# A nanobody against a DUF2917 protein, round by round

The surface this nanobody covered was made of β-strands and adjoining loop residues, largely hydrophobic but including an acidic side chain. It belongs to a DUF2917 domain-containing protein from Chitinimonas taiwanensis.

Target sequence: MQQSYRLSKESLLTLPTRAGSCIAVESGVIWFTAAGADIVLGRGHSYQLAQDEALLIQALADTHFSLRSEARTPNLPLRLANLFGRNKLLSH

Starting nanobody: QVQLQESGGGLVQAGGSLRLSCAASGSISSLDIMGWYRQAPGKEREFVAGIVMGILKKYADSVKGRFTISRDNDTVYLQMNSLKPEDTAVYYCAAALVGLVRLGRDADYWGQGTQVTVSS

This is the structural model for those sequences.
Amino acid sequence: MQQSYRLSKESLLTLPTRAGSCIAVESGVIWFTAAGADIVLGRGHSYQLAQDEALLIQALADTHFSLRSEARTPNLPLRLANLFGRNKLLSH
Amino acid sequence: QVQLQESGGGLVQAGGSLRLSCAASGSISSLDIMGWYRQAPGKEREFVAGIVMGILKKYADSVKGRFTISRDNDTVYLQMNSLKPEDTAVYYCAAALVGLVRLGRDADYWGQGTQVTVSS
């Protein structure tokens, strides 16, 4: 599953991630700490996450990036997914 | 290619201050990540301070509160206050282009180094 994010310069985003997920920057520059390492990631580069963690991401420029998560079979029923709407916090 | 030139090193007594400068020049005039490393005799080179995009500043725990990194155009500075004999080292300016960079580990360009000696 892939989700896209846009951040304006200097804004922050807390992003829950799973081990094996990949962050890829399409434009701009982000900074985050993953598994104790400070990562600066720029356009055209990607980073594979080693563990489940909530990342605090700061945009150092106006940024467009994606998060590709390893698929896990969610047991969320289609009815619950419809009740939450696909435009909300559970972007898929 | 990019060239980095350090200046400002020298001999100072413990408790004193020094200000290091690093001027960048060459075919790439815009460096997004610049910083300082140091290497004491018999030790591995270690990260001291870095500045990213003029915004994010990071410091090694051993220098927090005593050292300040700043940048003006293509010159980066390291203000070193409350110096200790343990700060004695060759200080290297380093730079990286934005891509995938692990702060404190990766650098694309290095200066020649400037000696800082802190006497007790």
């Amino acid at each position: 599953m892939q989700q896209s994010y846009r951040l304006s310069k200097e804004s922050l985003l807390t992003l829950p991630t799973r081990a094996g997920s990949c962050i890829a920057v399409e434009s701009g520059v982000i900074w985050f700490t993953a598994a104790g390492a400070d990562i600066v990631l720029g356009r055209g580069h990607s980073y594979q996450l080693a563990q489940d963690e909530a990342l605090l991401i700061q945009a150092l420029a106006d940024t467009h990036f994606s998060l590709r998560s390893e698929a896990r079979t969610p047991n969320l029923p289609l009815r619950l997914a419809n009740l939450f709407g696909r435009n909300k916090l559970l972007s898929h | 290619q990019v060239q980095l030139q350090e200046s400002g090193g020298g001999l100072v007594q413990a408790g004193g201050s020094l200000r290091l400068s690093c001027a960048a020049s060459g075919s790439i005039s815009s460096l997004d990540i610049m910083g300082w490393y140091r290497q004491a005799p018999g030790k591995e080179r270690e990260f001291v301070a870095g500045i990213v995009m003029g915004i994010l500043k990071k410091y090694a725990d051993s220098v927090k509160g005593r050292f300040t990194i700043s940048r003006d155009n293509d010159t980066v500075y390291l203000q070193m206050n409350s110096l200790k004999p343990e700060d004695t080292a060759v200080y290297y300016c380093a730079a990286a282009l934005v891509g995938l960079v692990r702060l404190g580990r990766d650098a694309d360009y290095w200066g020649q180094g400037t000696q800082v000696t802190v006497s007790s």

Numbering runs sequentially along each chain, rather than by an antibody scheme. All structures and binding effects here came from computation, not measurement.

At the start, the binder's CDR3 loop made backbone hydrogen bonds with target Asp38, Val40 and Gly42. CDR2 lay against target Val29, Trp31, Val40 and Leu60 and formed a salt bridge with Asp38, while CDR1 touched Val40. Every mutation below was made in the binder.

## Round 1: M53S and L103I

The M53S/L103I variant was built from the starting design and was predicted to be much the stronger binder. In CDR2, Met53 had rested against target Val29 and Leu60; Ser53 instead hydrogen-bonded to the Leu60 backbone. In CDR3, Ile103 kept leucine's backbone bond to target Asp38 and its packing against Asp38 and Val40.

Elsewhere, binder Leu31 gained target Val29 and Ala61, binder Leu56 gained Leu60, and binder Val52 lost Val40. The smaller serine may have let its neighbours settle closer, but neither mutation was tested alone. Both were carried forward in the running best.

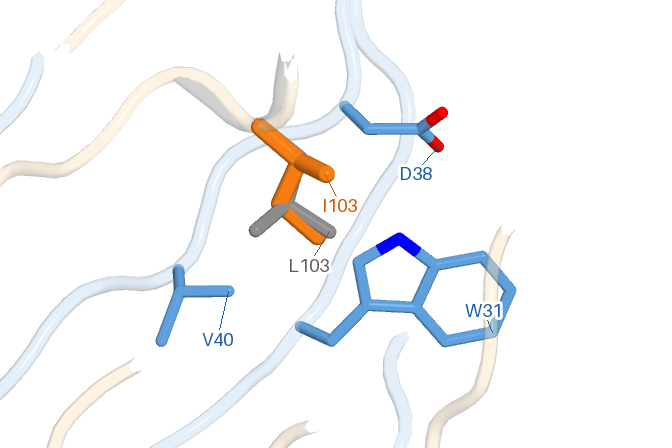
L103I beside target Trp31, Asp38 and Val40, with the old side chain gray, the new one orange and target residues blue. Throughout, dashed lines are the polar contacts of just the one model drawn; the text follows the consensus of the predictions, so the two can differ.

## Round 2: V52F and I103V

The V52F/I103V variant lost much of its predicted affinity. Binder Val52 had touched target Leu60, and Ile103 had covered Asp38 and Val40, but the variant could not be placed reliably on the target. Phenylalanine may have crowded CDR2, or valine may have filled its site too little.

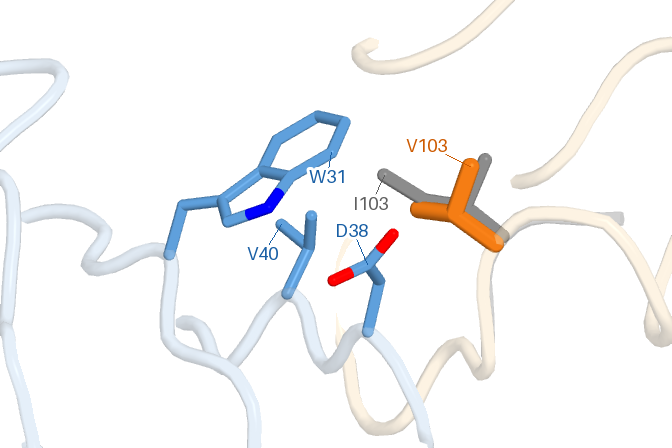
I103V with target Trp31, Asp38 and Val40.

## Round 3: I103F and A107P

I103F and A107P were modelled together and appeared to impair binding severely. No dependable binding position emerged. An aromatic ring could have fitted poorly against target Asp38 and Val40. Binder Ala107 had made no steady contact, but proline restricts the backbone and might have reshaped CDR3.

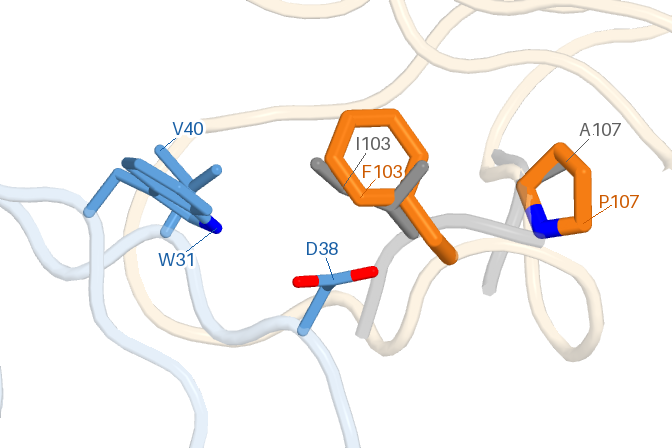
The I103F/A107P variant overlaid on the earlier design's pose, near target Trp31, Asp38 and Val40.

## Round 4: R102Y

Built from the running best, the R102Y variant was predicted to bind far more weakly. Arg102 in CDR3 had lain against target Ile39; tyrosine kept that contact and added Ala37 and Tyr47. Touching more of the target was therefore no guarantee of improvement. The contacts did not explain the loss, though arginine's charge or flexibility may have mattered.

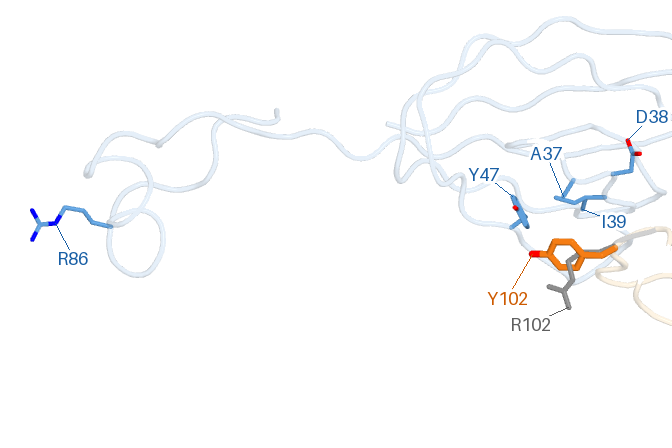
R102Y among target Ala37, Asp38, Ile39 and Tyr47.

## Round 5: G99N and R102Y

With G99N and R102Y, computed affinity fell sharply. Binder Gly99 had bonded backbone to backbone with target Gly42, and Arg102 had met Ile39, but the new complex was too uncertain to read. R102Y had already been unfavourable alone, so asparagine's share of the loss was unclear.

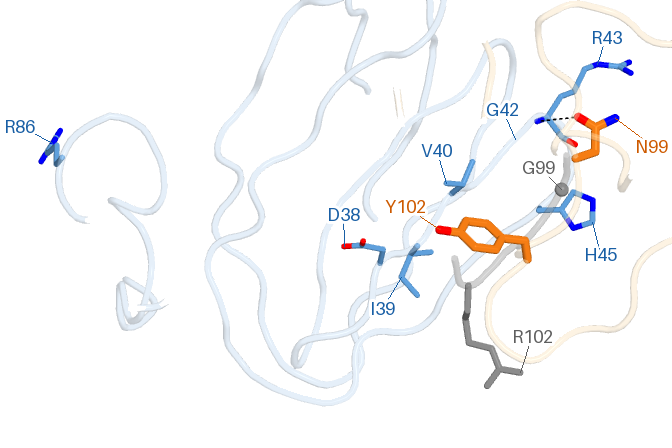
G99N and R102Y near target Ile39, Val40, Gly42 and His45.

## Round 6: G99Y

G99Y was modelled alone and appeared to weaken binding greatly. No reliable arrangement remained to show the bond to target Gly42. Glycine allows close approach and backbone angles that other residues resist, and this part of CDR3 probably needed one or both.

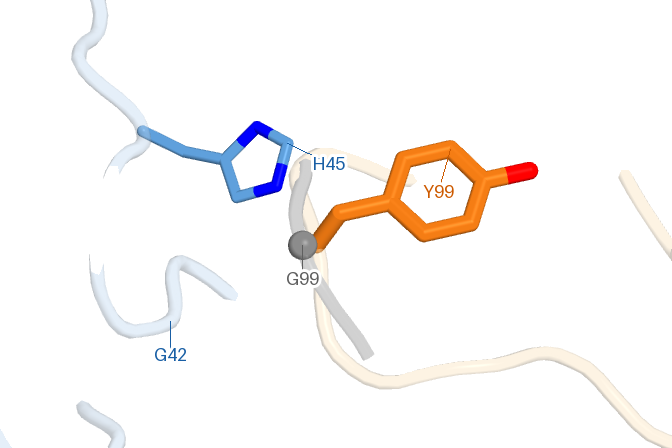
G99Y beside target Gly42 and His45.

## Round 7: G99Y and I103W

The G99Y/I103W variant, made from the running best, was expected to be a far weaker binder. It put large rings at two CDR3 positions that had bonded to the target backbone, at Gly42 and Asp38, and yielded no trustworthy complex. G99Y alone had done the same, so little could be learned about tryptophan.

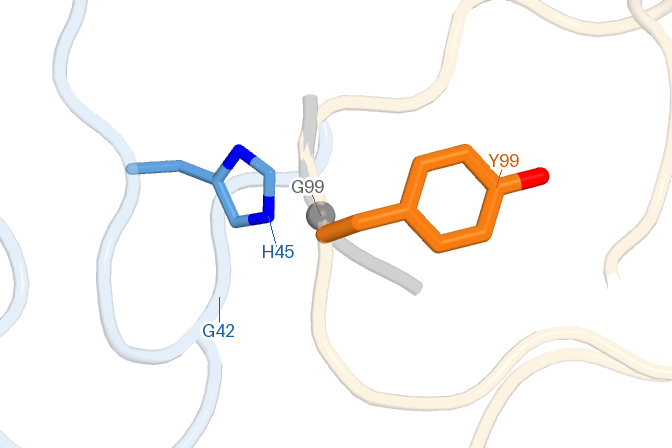
G99Y, one of this round's mutations, with target Gly42 and His45.

## Round 8: L31A

The L31A variant suffered a large drop in predicted affinity. Leu31 in CDR1 had rested against target Val29 and Ala61, whereas alanine only grazed Val29. A methyl group was presumably too short to cover this hydrophobic patch.

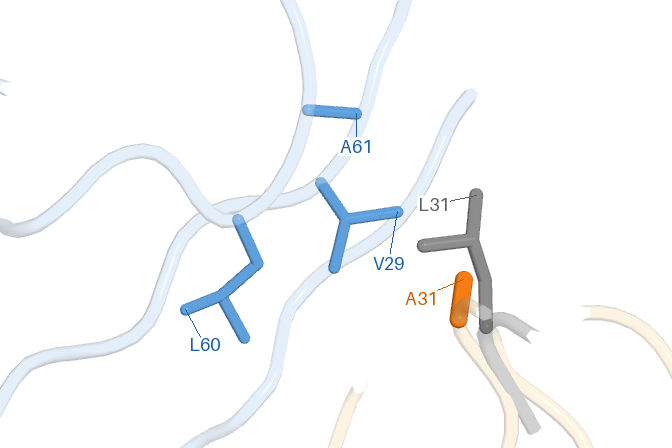
L31A facing target Val29, Leu60 and Ala61.

## Round 9: L56R and R102S

Modelling L56R with R102S suggested badly impaired binding. Binder Leu56 had contacted target Trp31 and Leu60, and Arg102 had contacted Ile39; the variant's placement was uncertain. A charge on a nonpolar patch and the loss of a long side chain were both plausible causes.

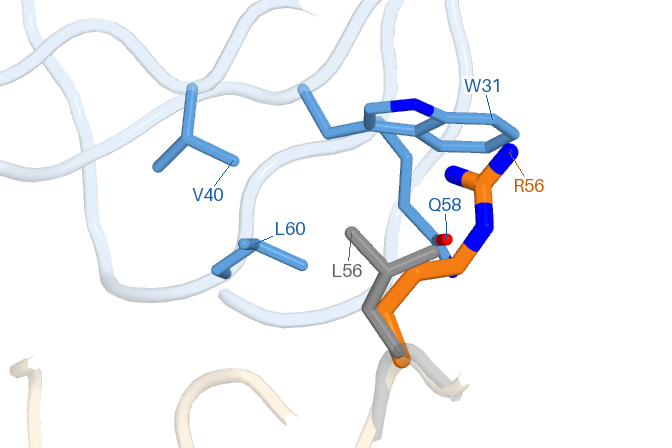
L56R overlaid on the earlier design's pose, near target Trp31, Val40, Gln58 and Leu60.

## Round 10: I33L and L100Y

The I33L/L100Y variant of the running best was predicted to be much weaker. In CDR1, Leu33 lost isoleucine's steady contact with target Val40. In CDR3, Tyr100 kept leucine's contacts with target Leu41 and Tyr47 and added Ile39 and His45. The lost Val40 contact may have outweighed these additions, or the ring itself may have been a poor fit.

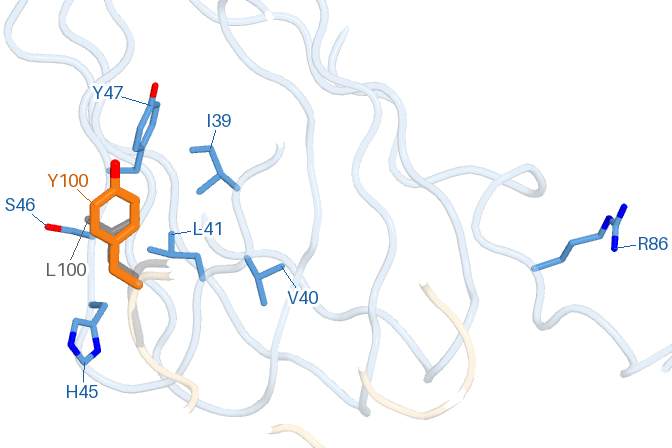
L100Y among target Ile39, Leu41, His45 and Tyr47.

## Round 11: D106N

The D106N variant gave up much of its computed affinity. Neither residue at this CDR3 position touched the target steadily, although binder Leu56 lost its contact with target Leu60. That hardly explained so large an effect. The aspartate's charge may have helped hold the loop in shape.

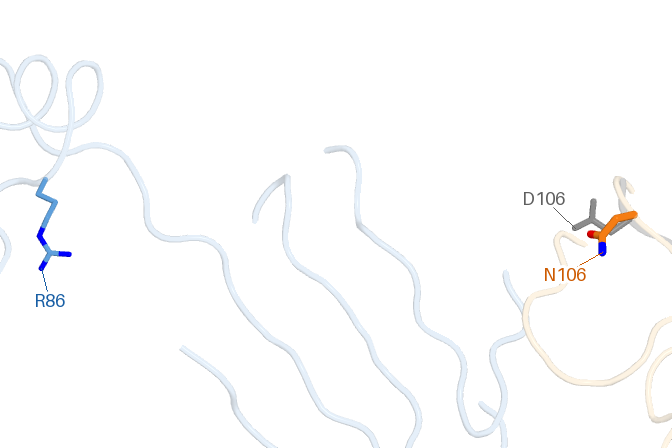
D106N with target Arg86.

## Round 12: V98W and R102Y

V98W and R102Y, modelled together, appeared to harm binding greatly. Binder Val98 had sat against target Val29, and Arg102 against Ile39, but the variant found no convincing position. Tryptophan may have been too bulky, although R102Y could have accounted for much of the loss.

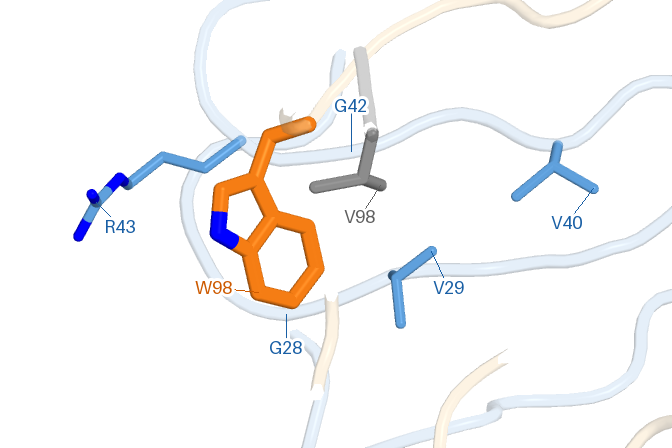
V98W near target Gly28, Val29, Val40 and Gly42.

## Round 13: L100F and D106L

Derived from the running best, the L100F/D106L variant was expected to bind far less strongly. Its interface could not be read reliably. Phenylalanine replaced the leucine against target Leu41 and Tyr47, while binder position 106 again lost its charge. Given round 11, the ring could not be singled out.

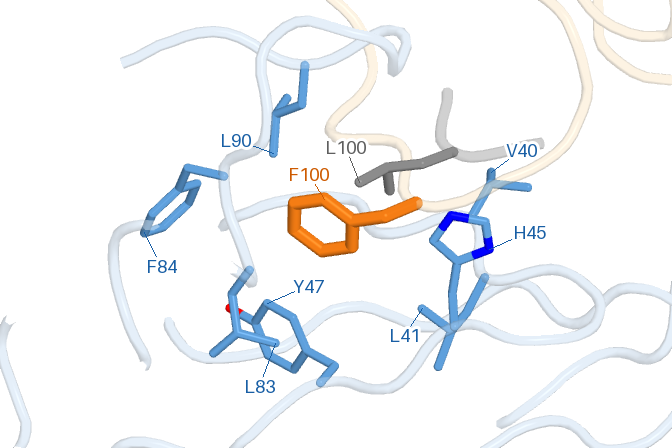
L100F beside target Leu41, His45 and Tyr47.

## Round 14: K58H and L100Q

Predicted affinity dropped steeply in the K58H/L100Q variant. Lys58 in CDR2 had lain against target Trp31 and Asp38, forming a salt bridge with the latter. Histidine is shorter and mostly neutral, while glutamine brought a polar group to the site beside target Leu41 and Tyr47. Either could explain why no credible complex emerged.

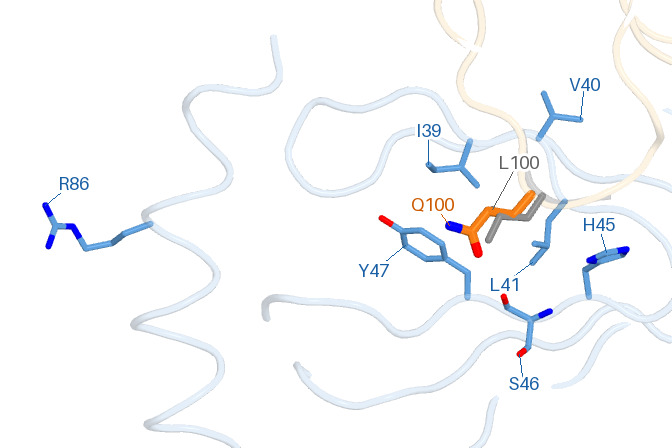
L100Q with target Ile39, Leu41, His45 and Tyr47.

## Round 15: I33V

I33V was modelled next and appeared to enhance binding. Valine kept isoleucine's contact with target Val40, and binder Leu31 gained Leu60. Valine shares isoleucine's branching next to the backbone, which leucine in round 10 lacked, and being one carbon smaller it may have let CDR1 settle closer. This variant became the running best.

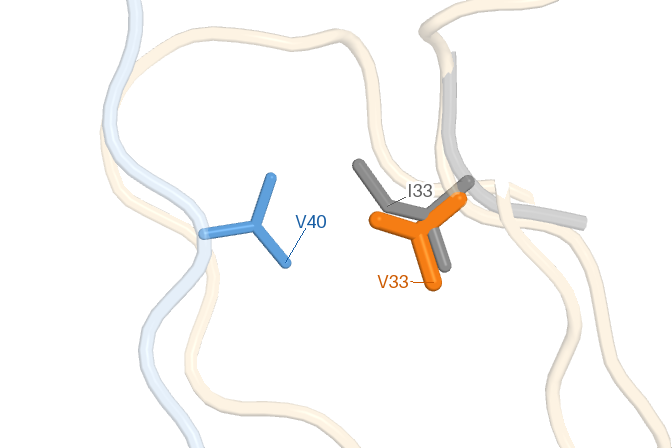
I33V facing target Val40.

## Round 16: I103F and R105E

The I103F/R105E variant was built from the new running best and was predicted to be far weaker. Phe103 retained the backbone bond to target Asp38 and the packing against Asp38 and Val40. Binder Arg105 had brushed target Ala37, whereas glutamate made no steady contact.

Binder Leu31 lost target Leu60, and binder Lys58 lost its packing against Trp31 and Asp38. The ring may have displaced its neighbours, or the charge reversal may have been unfavourable near Asp38.

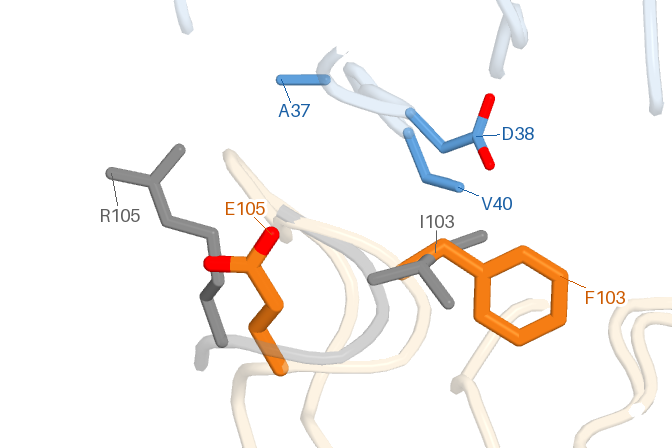
I103F and R105E near target Ala37, Asp38 and Val40.

## Round 17: L31K

The L31K variant lost predicted affinity. Binder Leu31 had covered target Val29, Leu60 and Ala61, but lysine reached only Val29. Its hydrocarbon stem probably stood in for part of leucine, while its charged tip suited the patch poorly. As with alanine, reduced coverage accompanied the loss.

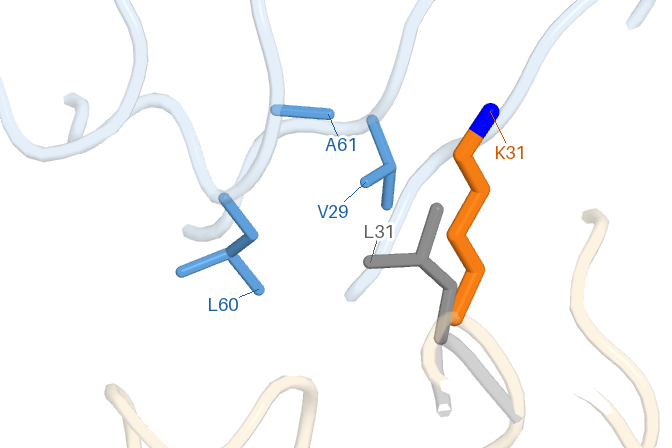
L31K with target Val29, Leu60 and Ala61.

## Round 18: K58Y

In the model, K58Y alone appeared to impair binding severely, leaving no reliable placement. Tyrosine could in principle have stacked against target Trp31, but it could not replace lysine's salt bridge with Asp38. This suggested that the position needed a positive charge, a slender side chain, or both.

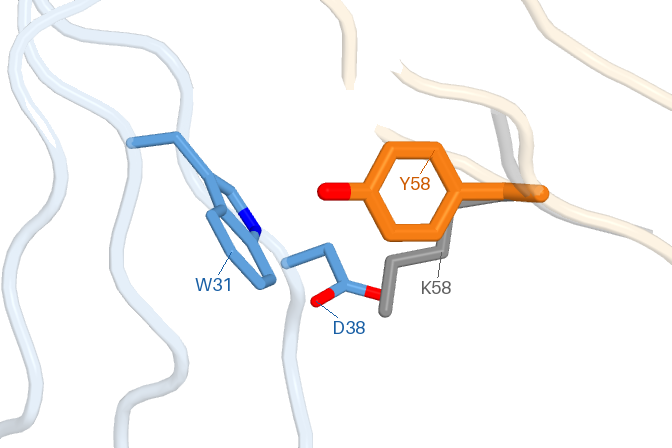
K58Y overlaid on the earlier design's pose, beside target Trp31 and Asp38.

## Round 19: I103P

The I103P variant, built from the running best, was predicted to be much the weaker binder, and its position on the target was uncertain. Binder Ile103 had made a backbone bond with target Asp38 and packed against Asp38 and Val40. Proline lacks an amide hydrogen and fits poorly in strands, so it probably disrupted that pairing.

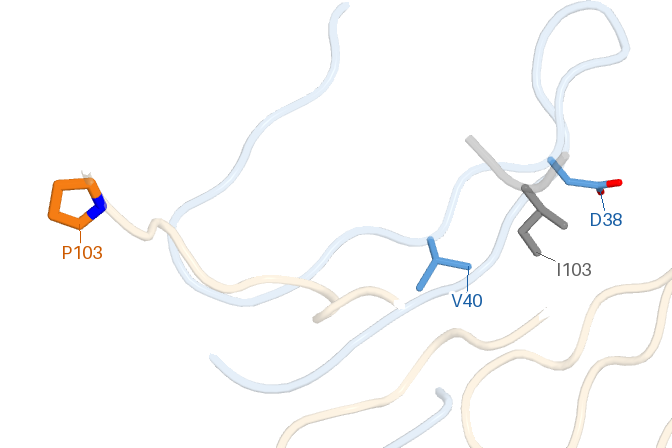
I103P overlaid on the earlier design's pose, near target Asp38 and Val40.

## What this target wants

The best design came from round 15 and carried I33V, M53S and L103I. It was predicted to bind far better than the start, and its interface was modelled with confidence.

Final nanobody: QVQLQESGGGLVQAGGSLRLSCAASGSISSLDVMGWYRQAPGKEREFVAGIVSGILKKYADSVKGRFTISRDNDTVYLQMNSLKPEDTAVYYCAAALVGLVRIGRDADYWGQGTQVTVSS

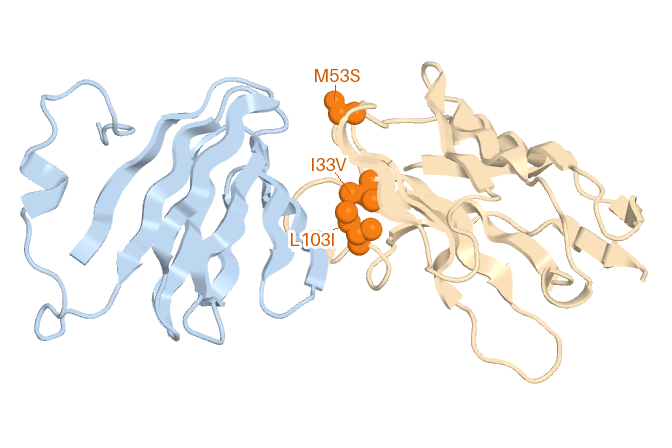
The whole final complex, with the target pale blue, the binder pale orange and side chains that differ from the start as orange spheres.

The predictions favoured a CDR3 that paired with the target's backbone, joining binder Gly99, Val101 and Ile103 to target Gly42, Val40 and Asp38. They supported keeping glycine at 99 and avoiding proline at 103. Binder Arg102, against target Ile39, and Asp106 also seemed worth keeping, for reasons the contacts left unclear.

Around that pairing, the models favoured aliphatic side chains of modest size. Binder Leu31 covered target Val29, Leu60 and Ala61, and binder Val33 met Val40. Binder Val98, Leu100, Val52, Ile55 and Leu56 supplied further packing, though none was varied alone. Ser53 arrived together with Ile103, and its hydrogen bond was not among the final contacts, so its role remained uncertain. Binder Lys58 provided the favoured charge opposite target Asp38.

The predictions argued against shortening or charging binder Leu31, removing the charges at binder positions 58 and 106, and adding aromatic bulk. Every variant with a new aromatic ring fared much worse, even when it touched more of the target, although many also carried a second mutation.